The target is a fibronectin type-III domain-containing protein from a Sporosarcina species, possibly just one domain of it: MRRSMRRLNVQCLGTRNQQSHPDAPDNLTASGETDTTVDLTWDAVSHAVGYHVYKDAVMIDTVNTNSYMVTGLTTAMPYEFHVTAFISGESEPSNVVEVTTL

The starting design is a 76-residue minibinder: MSPEERRTKKTQLRIIGKKIRHFKRLIREIERELRNNPGQLSQREQRELRRKLKEYRQMKKDFEIEYRDFYNKYFQ

Predicted starting complex, target first:
Amino acid sequence: MRRSMRRLNVQCLGTRNQQSHPDAPDNLTASGETDTTVDLTWDAVSHAVGYHVYKDAVMIDTVNTNSYMVTGLTTAMPYEFHVTAFISGESEPSNVVEVTTL
Amino acid sequence: MSPEERRTKKTQLRIIGKKIRHFKRLIREIERELRNNPGQLSQREQRELRRKLKEYRQMKKDFEIEYRDFYNKYFQ
């Protein structure tokens, strides 16, 4: 992924943001926590093929919808979740949600 | 290791550290409860708190080992 150096003349004309990766998902929200589960939702990302779900910065699943129920968690444990969107390249991470299970 | 991988490993290490601090806090809370309420806790309640204390101390120790091992593997 090229760092954005403005190529002044070429990028002025009709070069919309044809990203090699989609925008990062917004509004990642946790709800419905139990001792072993949590529900995650986020805003859908235009043109994304799917999403990678991360628990403690480790990918745990890939889904094609904008929600995910995390299972198999340990009680009384704090976790951080984030999500990325993809087309062929991966977006920047969503906001991070910290969850402590009951 | 790439810069992206290094950032990910730093985040993972920080999270292990958070788990250690989480259990350290829980341990201290139980220790205070046992120390400050000796006549107000039933024997059953004391046994349960001591069981949790043992469990949380073991979990903290396990994460401390994990922290050290992770650091040595990726940041030596």

The site spans the target's strand residues Val58, Pro78, Tyr79, Glu80 and Thr100 and its loop residues Asp56, Ala57 and Thr74 through Met77. Acidic side chains, including nearby Glu98, flank a small nonpolar patch formed by Ala76, Met77 and Pro78. The binder starts out facing this surface mainly with helix 1, while helix 2 lies near the Met77 loop. All structures here, and all verdicts on whether binding rises, falls or holds, are computed rather than measured.

## Candidate 1: Lys19→Asn/Leu26→Val

Both replacements are in helix 1. Lys19 forms a salt bridge with the target's Asp56, rests against Met77 and hydrogen-bonds to the Pro78 backbone, while Leu26 has no stable contact. As a result of Lys19→Asn/Leu26→Val, much of the predicted affinity is lost.

The variant has no reliable placement on the target. Short, neutral asparagine cannot form the salt bridge, which makes it the likelier cause, though valine may contribute. The starting design is kept.

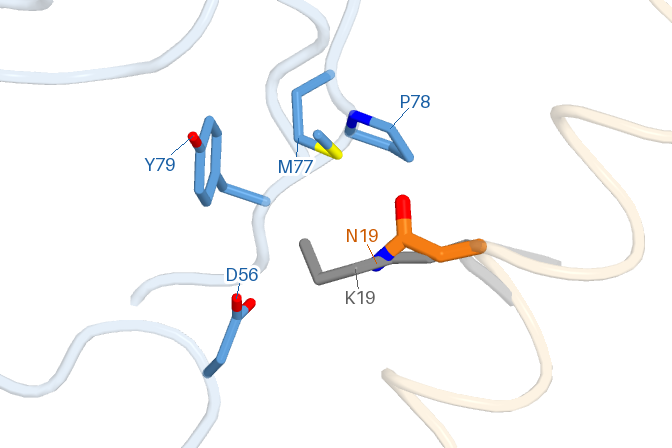
Lys19→Asn is laid onto the earlier pose, with the old side chain gray, the new one orange and the target's Asp56, Met77, Pro78 and Tyr79 blue. These views use one predicted model apiece and draw its polar contacts as dashes; the text goes by what most predictions agree on, which may be fewer bonds.

## Candidate 2: His22→Ile

His22, in helix 1, hydrogen-bonds to the backbone of the target's Ala76 and lies against Pro78. Carrying His22→Ile, the binder forms a predicted interaction far weaker than that of the best design so far.

No trustworthy complex emerges. Isoleucine has no side-chain hydrogen-bonding group, and its branched shape may fit the proline less well than a flat ring does. His22 stays.

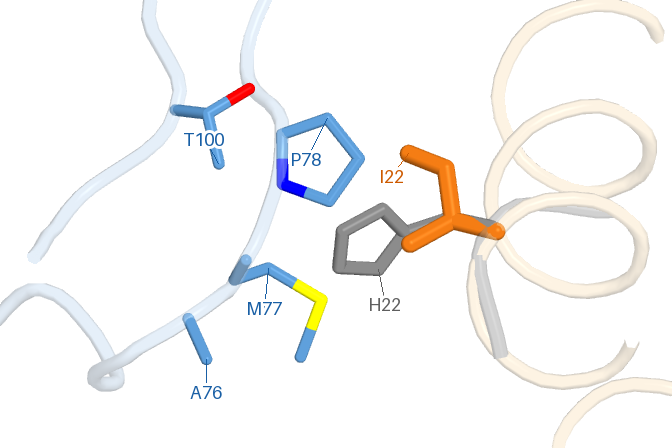
His22→Ile is laid onto the earlier pose beside the target's Ala76, Met77, Pro78 and Thr100.

## Candidate 3: Lys18→His/Met59→Val

Lys18, in helix 1, forms salt bridges with the target's Glu80 and Glu98. Met59, in helix 2, only grazes Thr74 and Met77. Applied together, these replacements yield a binder predicted to be about equivalent to the best design so far.

His18 sits against the target's Pro78 and Glu98 and hydrogen-bonds to the latter, perhaps making up for the lost salt bridges. Val59 makes no lasting contact. Neither is adopted.

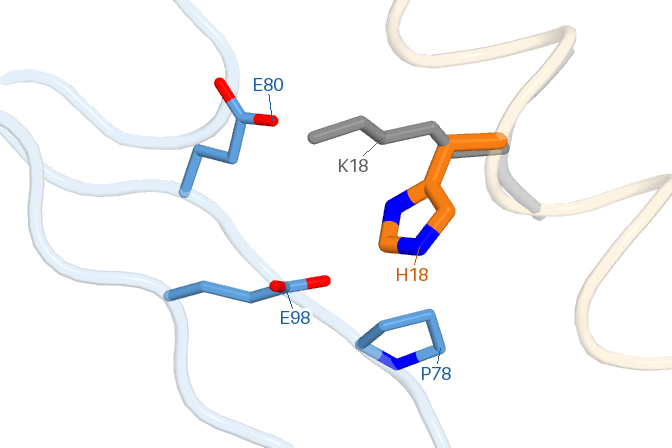
Lys18→His is shown with the target's Pro78, Glu80 and Glu98.

## Candidate 4: Arg14→Lys

Arg14, in helix 1, forms a salt bridge with the target's Glu80. As a result of Arg14→Lys, predicted affinity is lost.

Lysine keeps the charge but no longer holds on to the target. Arginine's longer reach and broad guanidinium group are probably needed to meet the carboxylate from here, and Arg14 remains.

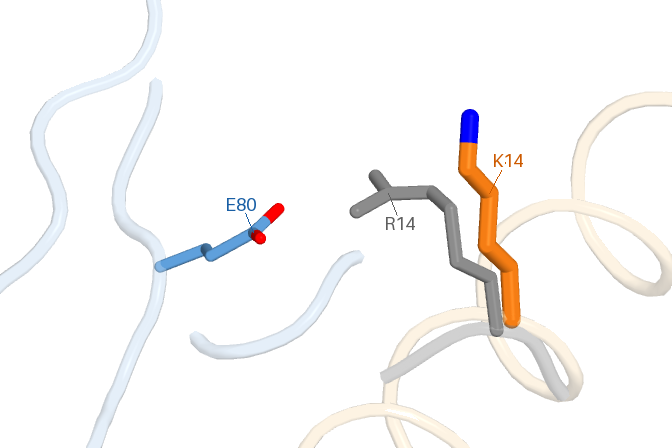
Arg14→Lys is shown with the target's Glu80.

## Candidate 5: Glu55→Lys/Met59→Tyr

In helix 2, Glu55 has no stable contact, and Met59 brushes the target's Thr74 and Met77. Carrying Glu55→Lys/Met59→Tyr, the binder forms a stronger predicted interaction than the best design so far does.

Tyr59 packs against the target's Met77, which the binder's Lys19 now leaves, and Lys55 just reaches the target's Thr75. Aromatic rings pair well with methionine, and turning a negative charge positive may suit this acidic surface, so either could be responsible. Both are carried forward.

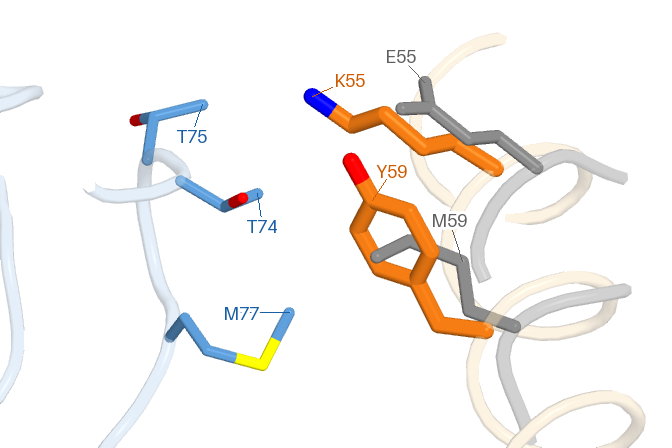
Met59→Tyr and Glu55→Lys are shown with the target's Thr74, Thr75 and Met77.

## Candidate 6: Arg14→Leu/Tyr56→Leu

Arg14 pairs with the target's Glu80, and Tyr56, in helix 2, rests on the target's Ala76. Applied to this binder, Arg14→Leu/Tyr56→Leu yields a looser binder in the prediction.

Neither leucine keeps a contact. The binder's His22 also loses its hydrogen bond to the target's Ala76, while Gln12 gains packing against Val58. Losing the salt bridge is a plausible cause, given candidate 4, but this pair alone cannot settle it. Both are dropped.

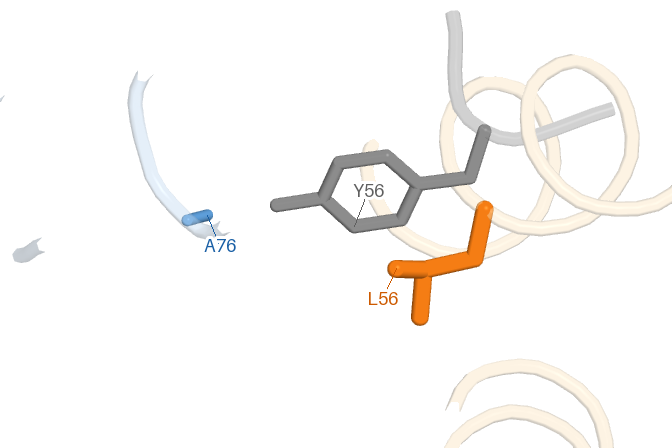
Tyr56→Leu is shown with the target's Ala76.

## Candidate 7: Tyr56→Gly

This replacement removes the side chain that lies on the target's Ala76. As a result of Tyr56→Gly, predicted affinity is neither gained nor lost to any clear degree.

That packing disappears, as does the hydrogen bond from the binder's His22 to Ala76. Both therefore seem dispensable, which points to Arg14→Leu in candidate 6 and suggests that shape mattered more than the hydrogen bond in candidate 2. Tyr56 is retained.

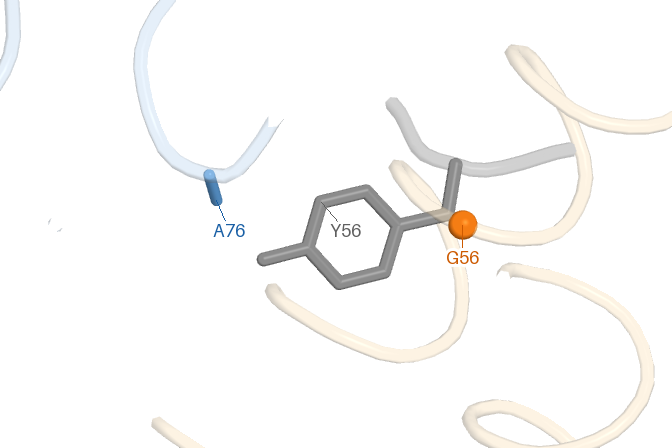
Tyr56→Gly is shown with the target's Ala76.

## Candidate 8: Lys19→Glu

Lys19 now engages the target's Asp56 by a salt bridge and the Pro78 backbone by a hydrogen bond. Carrying Lys19→Glu, the binder forms a predicted interaction far weaker than that of the best design so far.

Its position on the target becomes uncertain. Glutamate would probably repel Asp56, and it cannot donate a hydrogen bond to a backbone carbonyl. Lys19 is kept.

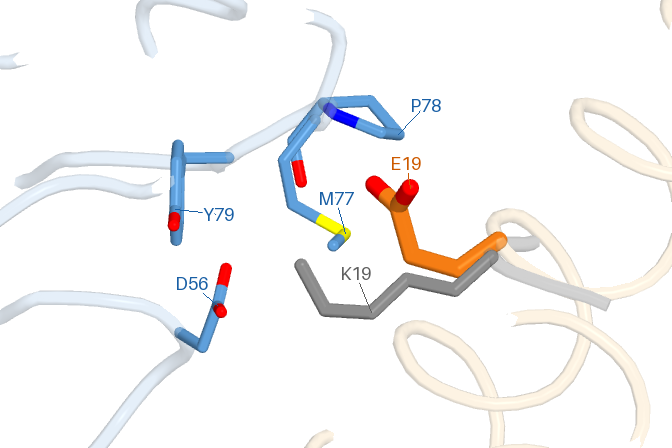
Lys19→Glu is laid onto the earlier pose near the target's Asp56, Met77, Pro78 and Tyr79.

## Candidate 9: Ile15→Lys

Ile15, in helix 1, packs against the target's Asp56 and Glu80. Applied to this binder, Ile15→Lys yields a far looser predicted binder.

No dependable pose is found. A positive charge looks attractive between acidic residues, but this spot apparently calls for compact nonpolar packing, which a long, flexible, charged chain supplies poorly. Ile15 stays.

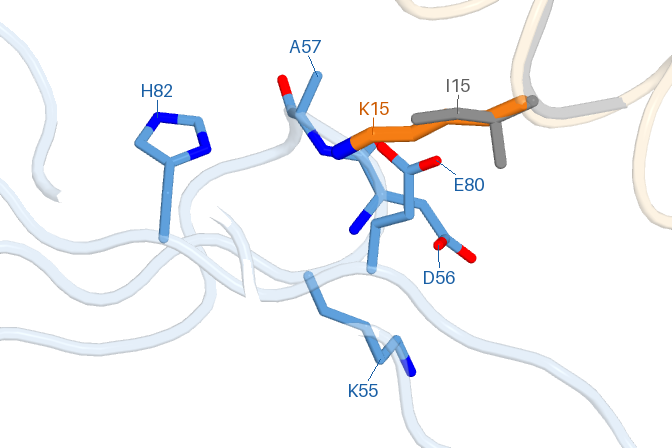
Ile15→Lys is laid onto the earlier pose among the target's Lys55, Asp56, Ala57, Glu80 and His82.

## Candidate 10: Ile15→Asn/Lys18→Tyr

Ile15 lies against the target's Asp56 and Glu80, and Lys18 pairs with Glu80 and Glu98. As a result of Ile15→Asn/Lys18→Tyr, predicted affinity falls sharply.

The complex cannot be modelled with confidence. Asparagine puts a polar group where isoleucine packed, and tyrosine trades charge for bulk. Candidates 3 and 9 make position 15 the stronger suspect, without clearing tyrosine. Neither is kept.

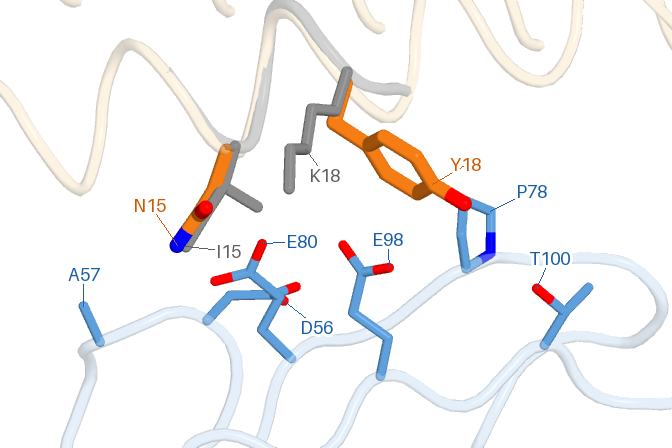
Ile15→Asn/Lys18→Tyr is laid onto the earlier pose with the target's Asp56, Ala57, Pro78, Glu80, Glu98 and Thr100.

## Candidate 11: Thr8→Asn/Ile15→Lys

Thr8, early in helix 1, skims the target's Ala57, while Ile15 rests on Asp56 and Glu80. Carrying Thr8→Asn/Ile15→Lys, the binder is expected to interact far more weakly than the best design so far.

Again there is no reliable pose. Ile15→Lys did this by itself, so all we learn of Asn8 is that it offers no rescue. The pair is discarded.

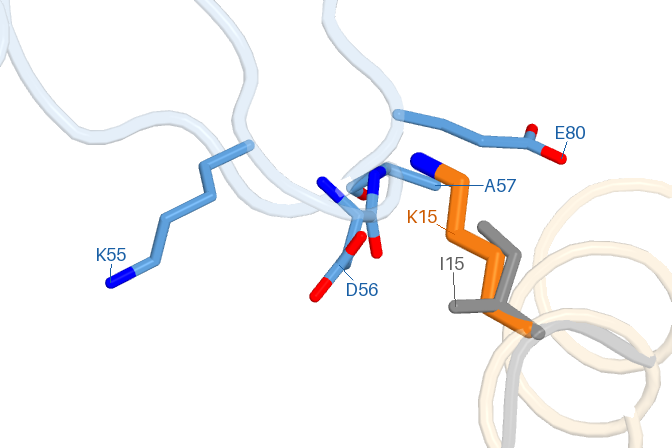
Ile15→Lys is laid onto the earlier pose beside the target's Lys55, Asp56, Ala57 and Glu80.

## Candidate 12: Phe63→Leu

Phe63, in helix 2, packs against the target's Met77. Applied to this binder, Phe63→Leu yields a tighter predicted binder.

Leu63 only grazes Met77, but the contacts around it shift. The binder's Lys19 now packs against the target's Met77 and Pro78, and Tyr59 against Thr74. Lys19 gives up its backbone hydrogen bond, and the binder's Thr11 leaves the target's Ala57. The smaller side chain may let its neighbours settle more closely around the loop. Leu63 is carried forward.

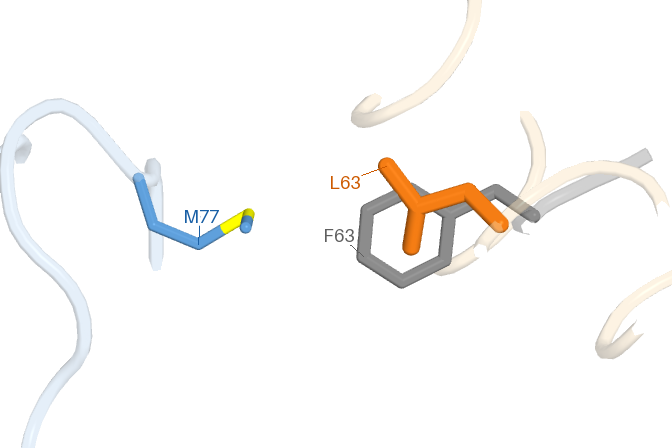
Phe63→Leu is shown with the target's Met77.

## Candidate 13: Thr8→Ile

Thr8 makes only glancing contact with the target's Ala57. As a result of Thr8→Ile, predicted affinity is essentially unchanged.

Isoleucine touches Ala57 just as lightly, so this position is probably too peripheral for extra nonpolar surface to help. Thr8 remains.

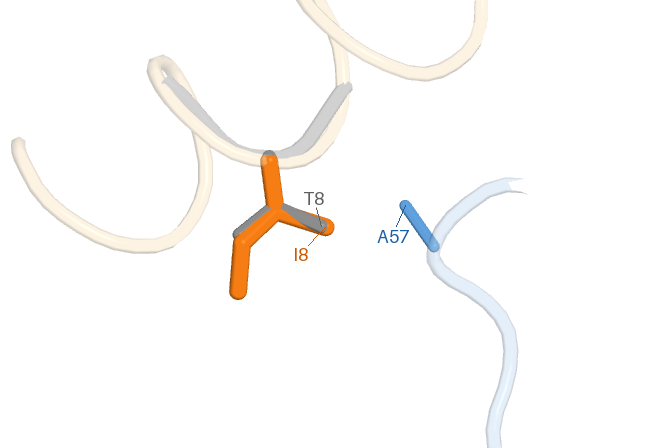
Thr8→Ile is shown with the target's Ala57.

## Candidate 14: Lys19→Trp/Lys55→Ser

Lys19 pairs with the target's Asp56 and lies along Met77 and Pro78. The binder's Lys55 brushes the target's Thr75. Carrying Lys19→Trp/Lys55→Ser, the binder forms a predicted interaction far weaker than that of the best design so far.

No convincing complex results. Tryptophan is bulky and, like asparagine and glutamate before it, cannot form a salt bridge with Asp56. That is the likely explanation, although serine's share is unknown. Both lysines stay.

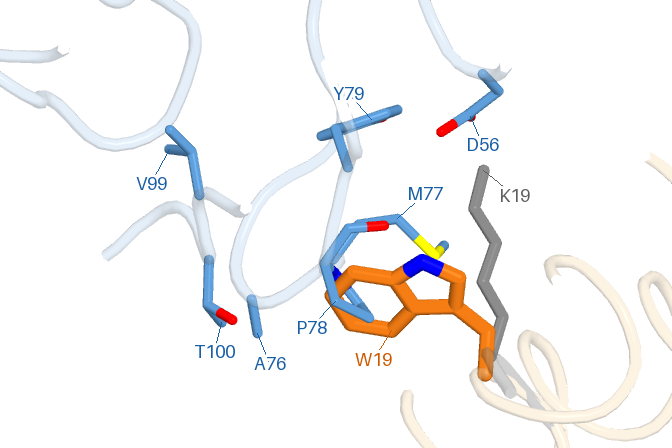
Lys19→Trp is laid onto the earlier pose near the target's Asp56, Ala76, Met77, Pro78 and Tyr79.

## Candidate 15: Lys18→Arg/Leu26→Ala

Lys18 forms salt bridges with the target's Glu80 and Glu98, while Leu26 has no stable contact. Applied together, these replacements yield a binder predicted to hold the target more tightly.

Arg18 pairs with Glu80 alone, and Ala26 stays clear of the target. The binder's Lys19 regains its hydrogen bond to the target's Pro78 backbone but leaves Met77. Tyr59 gains a hydrogen bond to the Thr75 backbone, and His22 loses its bond to Ala76. Arginine may grip the carboxylate better, or alanine may let the helices shift; the two effects cannot be separated. Both are carried forward.

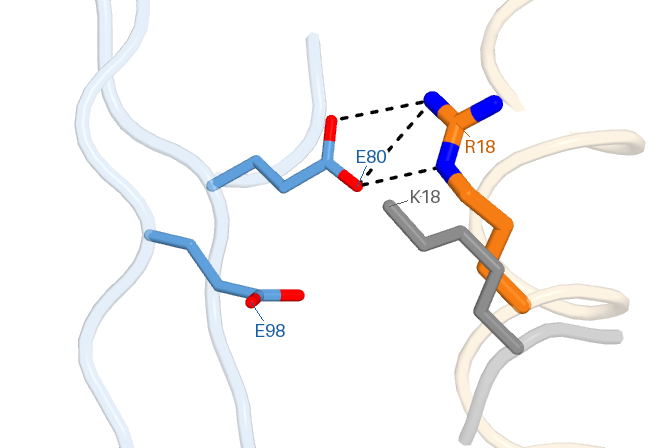
Lys18→Arg is shown with the target's Glu80 and Glu98.

## Candidate 16: Ile15→Met/Arg18→Gln

Ile15 now packs against the target's Asp56, and Arg18 pairs with Glu80. As a result of Ile15→Met/Arg18→Gln, a large amount of predicted affinity is lost.

Met15 lies against Asp56 and Glu80, but Gln18 scarcely reaches Glu80. The binder's Thr11 returns to the target's Ala57, while Lys19 stops packing on Pro78. The missing salt bridge may be responsible, with no substitute like the contacts His18 made, or methionine may unseat the helix. Neither is adopted.

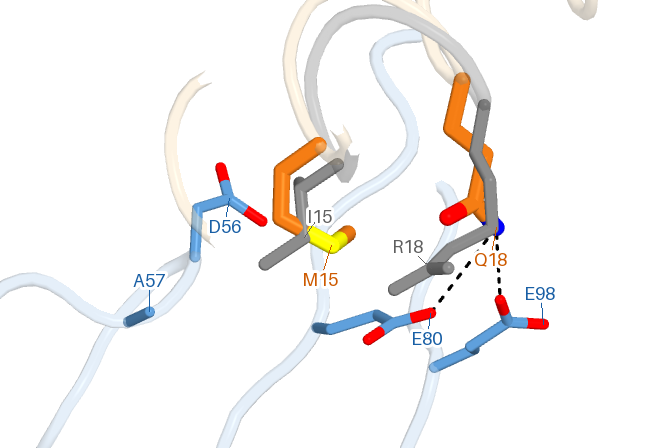
Ile15→Met/Arg18→Gln is shown with the target's Asp56, Ala57, Glu80 and Glu98.

## Candidate 17: Tyr56→Phe

The binder's Tyr56 rests on the target's Ala76. Carrying Tyr56→Phe, the binder forms a predicted interaction that roughly matches that of the best design so far.

Phenylalanine keeps the same packing, so the hydroxyl appears to add little, in line with the glycine result. Tyr56 is kept.

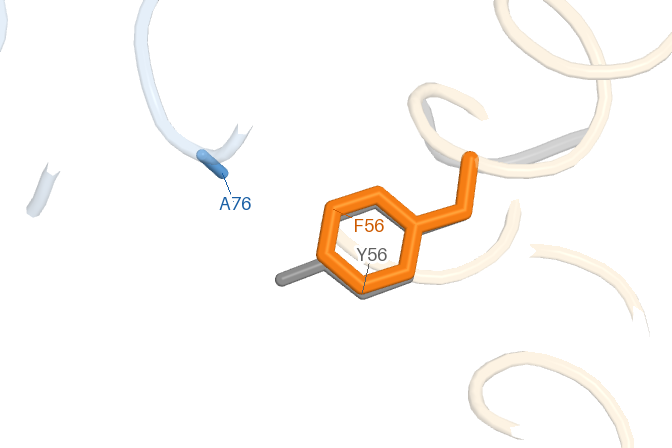
Tyr56→Phe is shown with the target's Ala76.

## What this target wants

The best design overall is candidate 15, which carries Lys18→Arg/Leu26→Ala/Glu55→Lys/Met59→Tyr/Phe63→Leu. It has a confidently modelled interface and is predicted to bind far better than the starting design.

Its sequence is: MSPEERRTKKTQLRIIGRKIRHFKRAIREIERELRNNPGQLSQREQRELRRKLKKYRQYKKDLEIEYRDFYNKYFQ

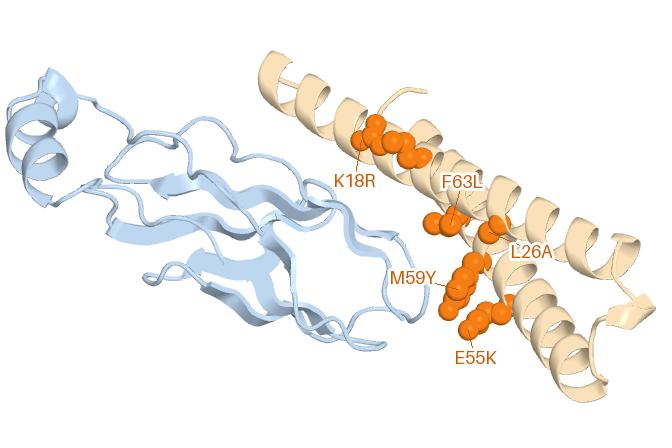
The whole final complex shows the target in pale blue and the binder in pale orange, with side chains that differ from the start as orange spheres.

In helix 1, the predictions favor a compact nonpolar isoleucine at 15 against the target's Asp56, a lysine at 19 reaching both Asp56 and the Pro78 backbone, and a histidine ring at 22 on Pro78. Arginine at 18 pairs with the target's Glu80, though histidine was tolerated there in an earlier pair of replacements. Arginine is also preferred at 14, even though it is not among the final design's steady contacts. The binder's Gln12, on the target's Ala57 and Val58, and Phe23, on Met77 and Pro78, also contribute contacts but were never varied.

In helix 2, the predictions favor leucine over phenylalanine at 63, and a tyrosine at 59 that covers the target's Thr74 and Met77 and hydrogen-bonds to the Thr75 backbone. That tyrosine arrived together with the binder's Lys55, so the credit is shared. Binder positions 8 and 56 appear permissive.

The predictions argue against charged or polar side chains at binder position 15, giving up the lysine at 19, a branched aliphatic residue at 22 and shorter side chains at 14. Positive charge seems to suit this acidic site only where the side chain can reach a carboxylate without displacing nonpolar packing.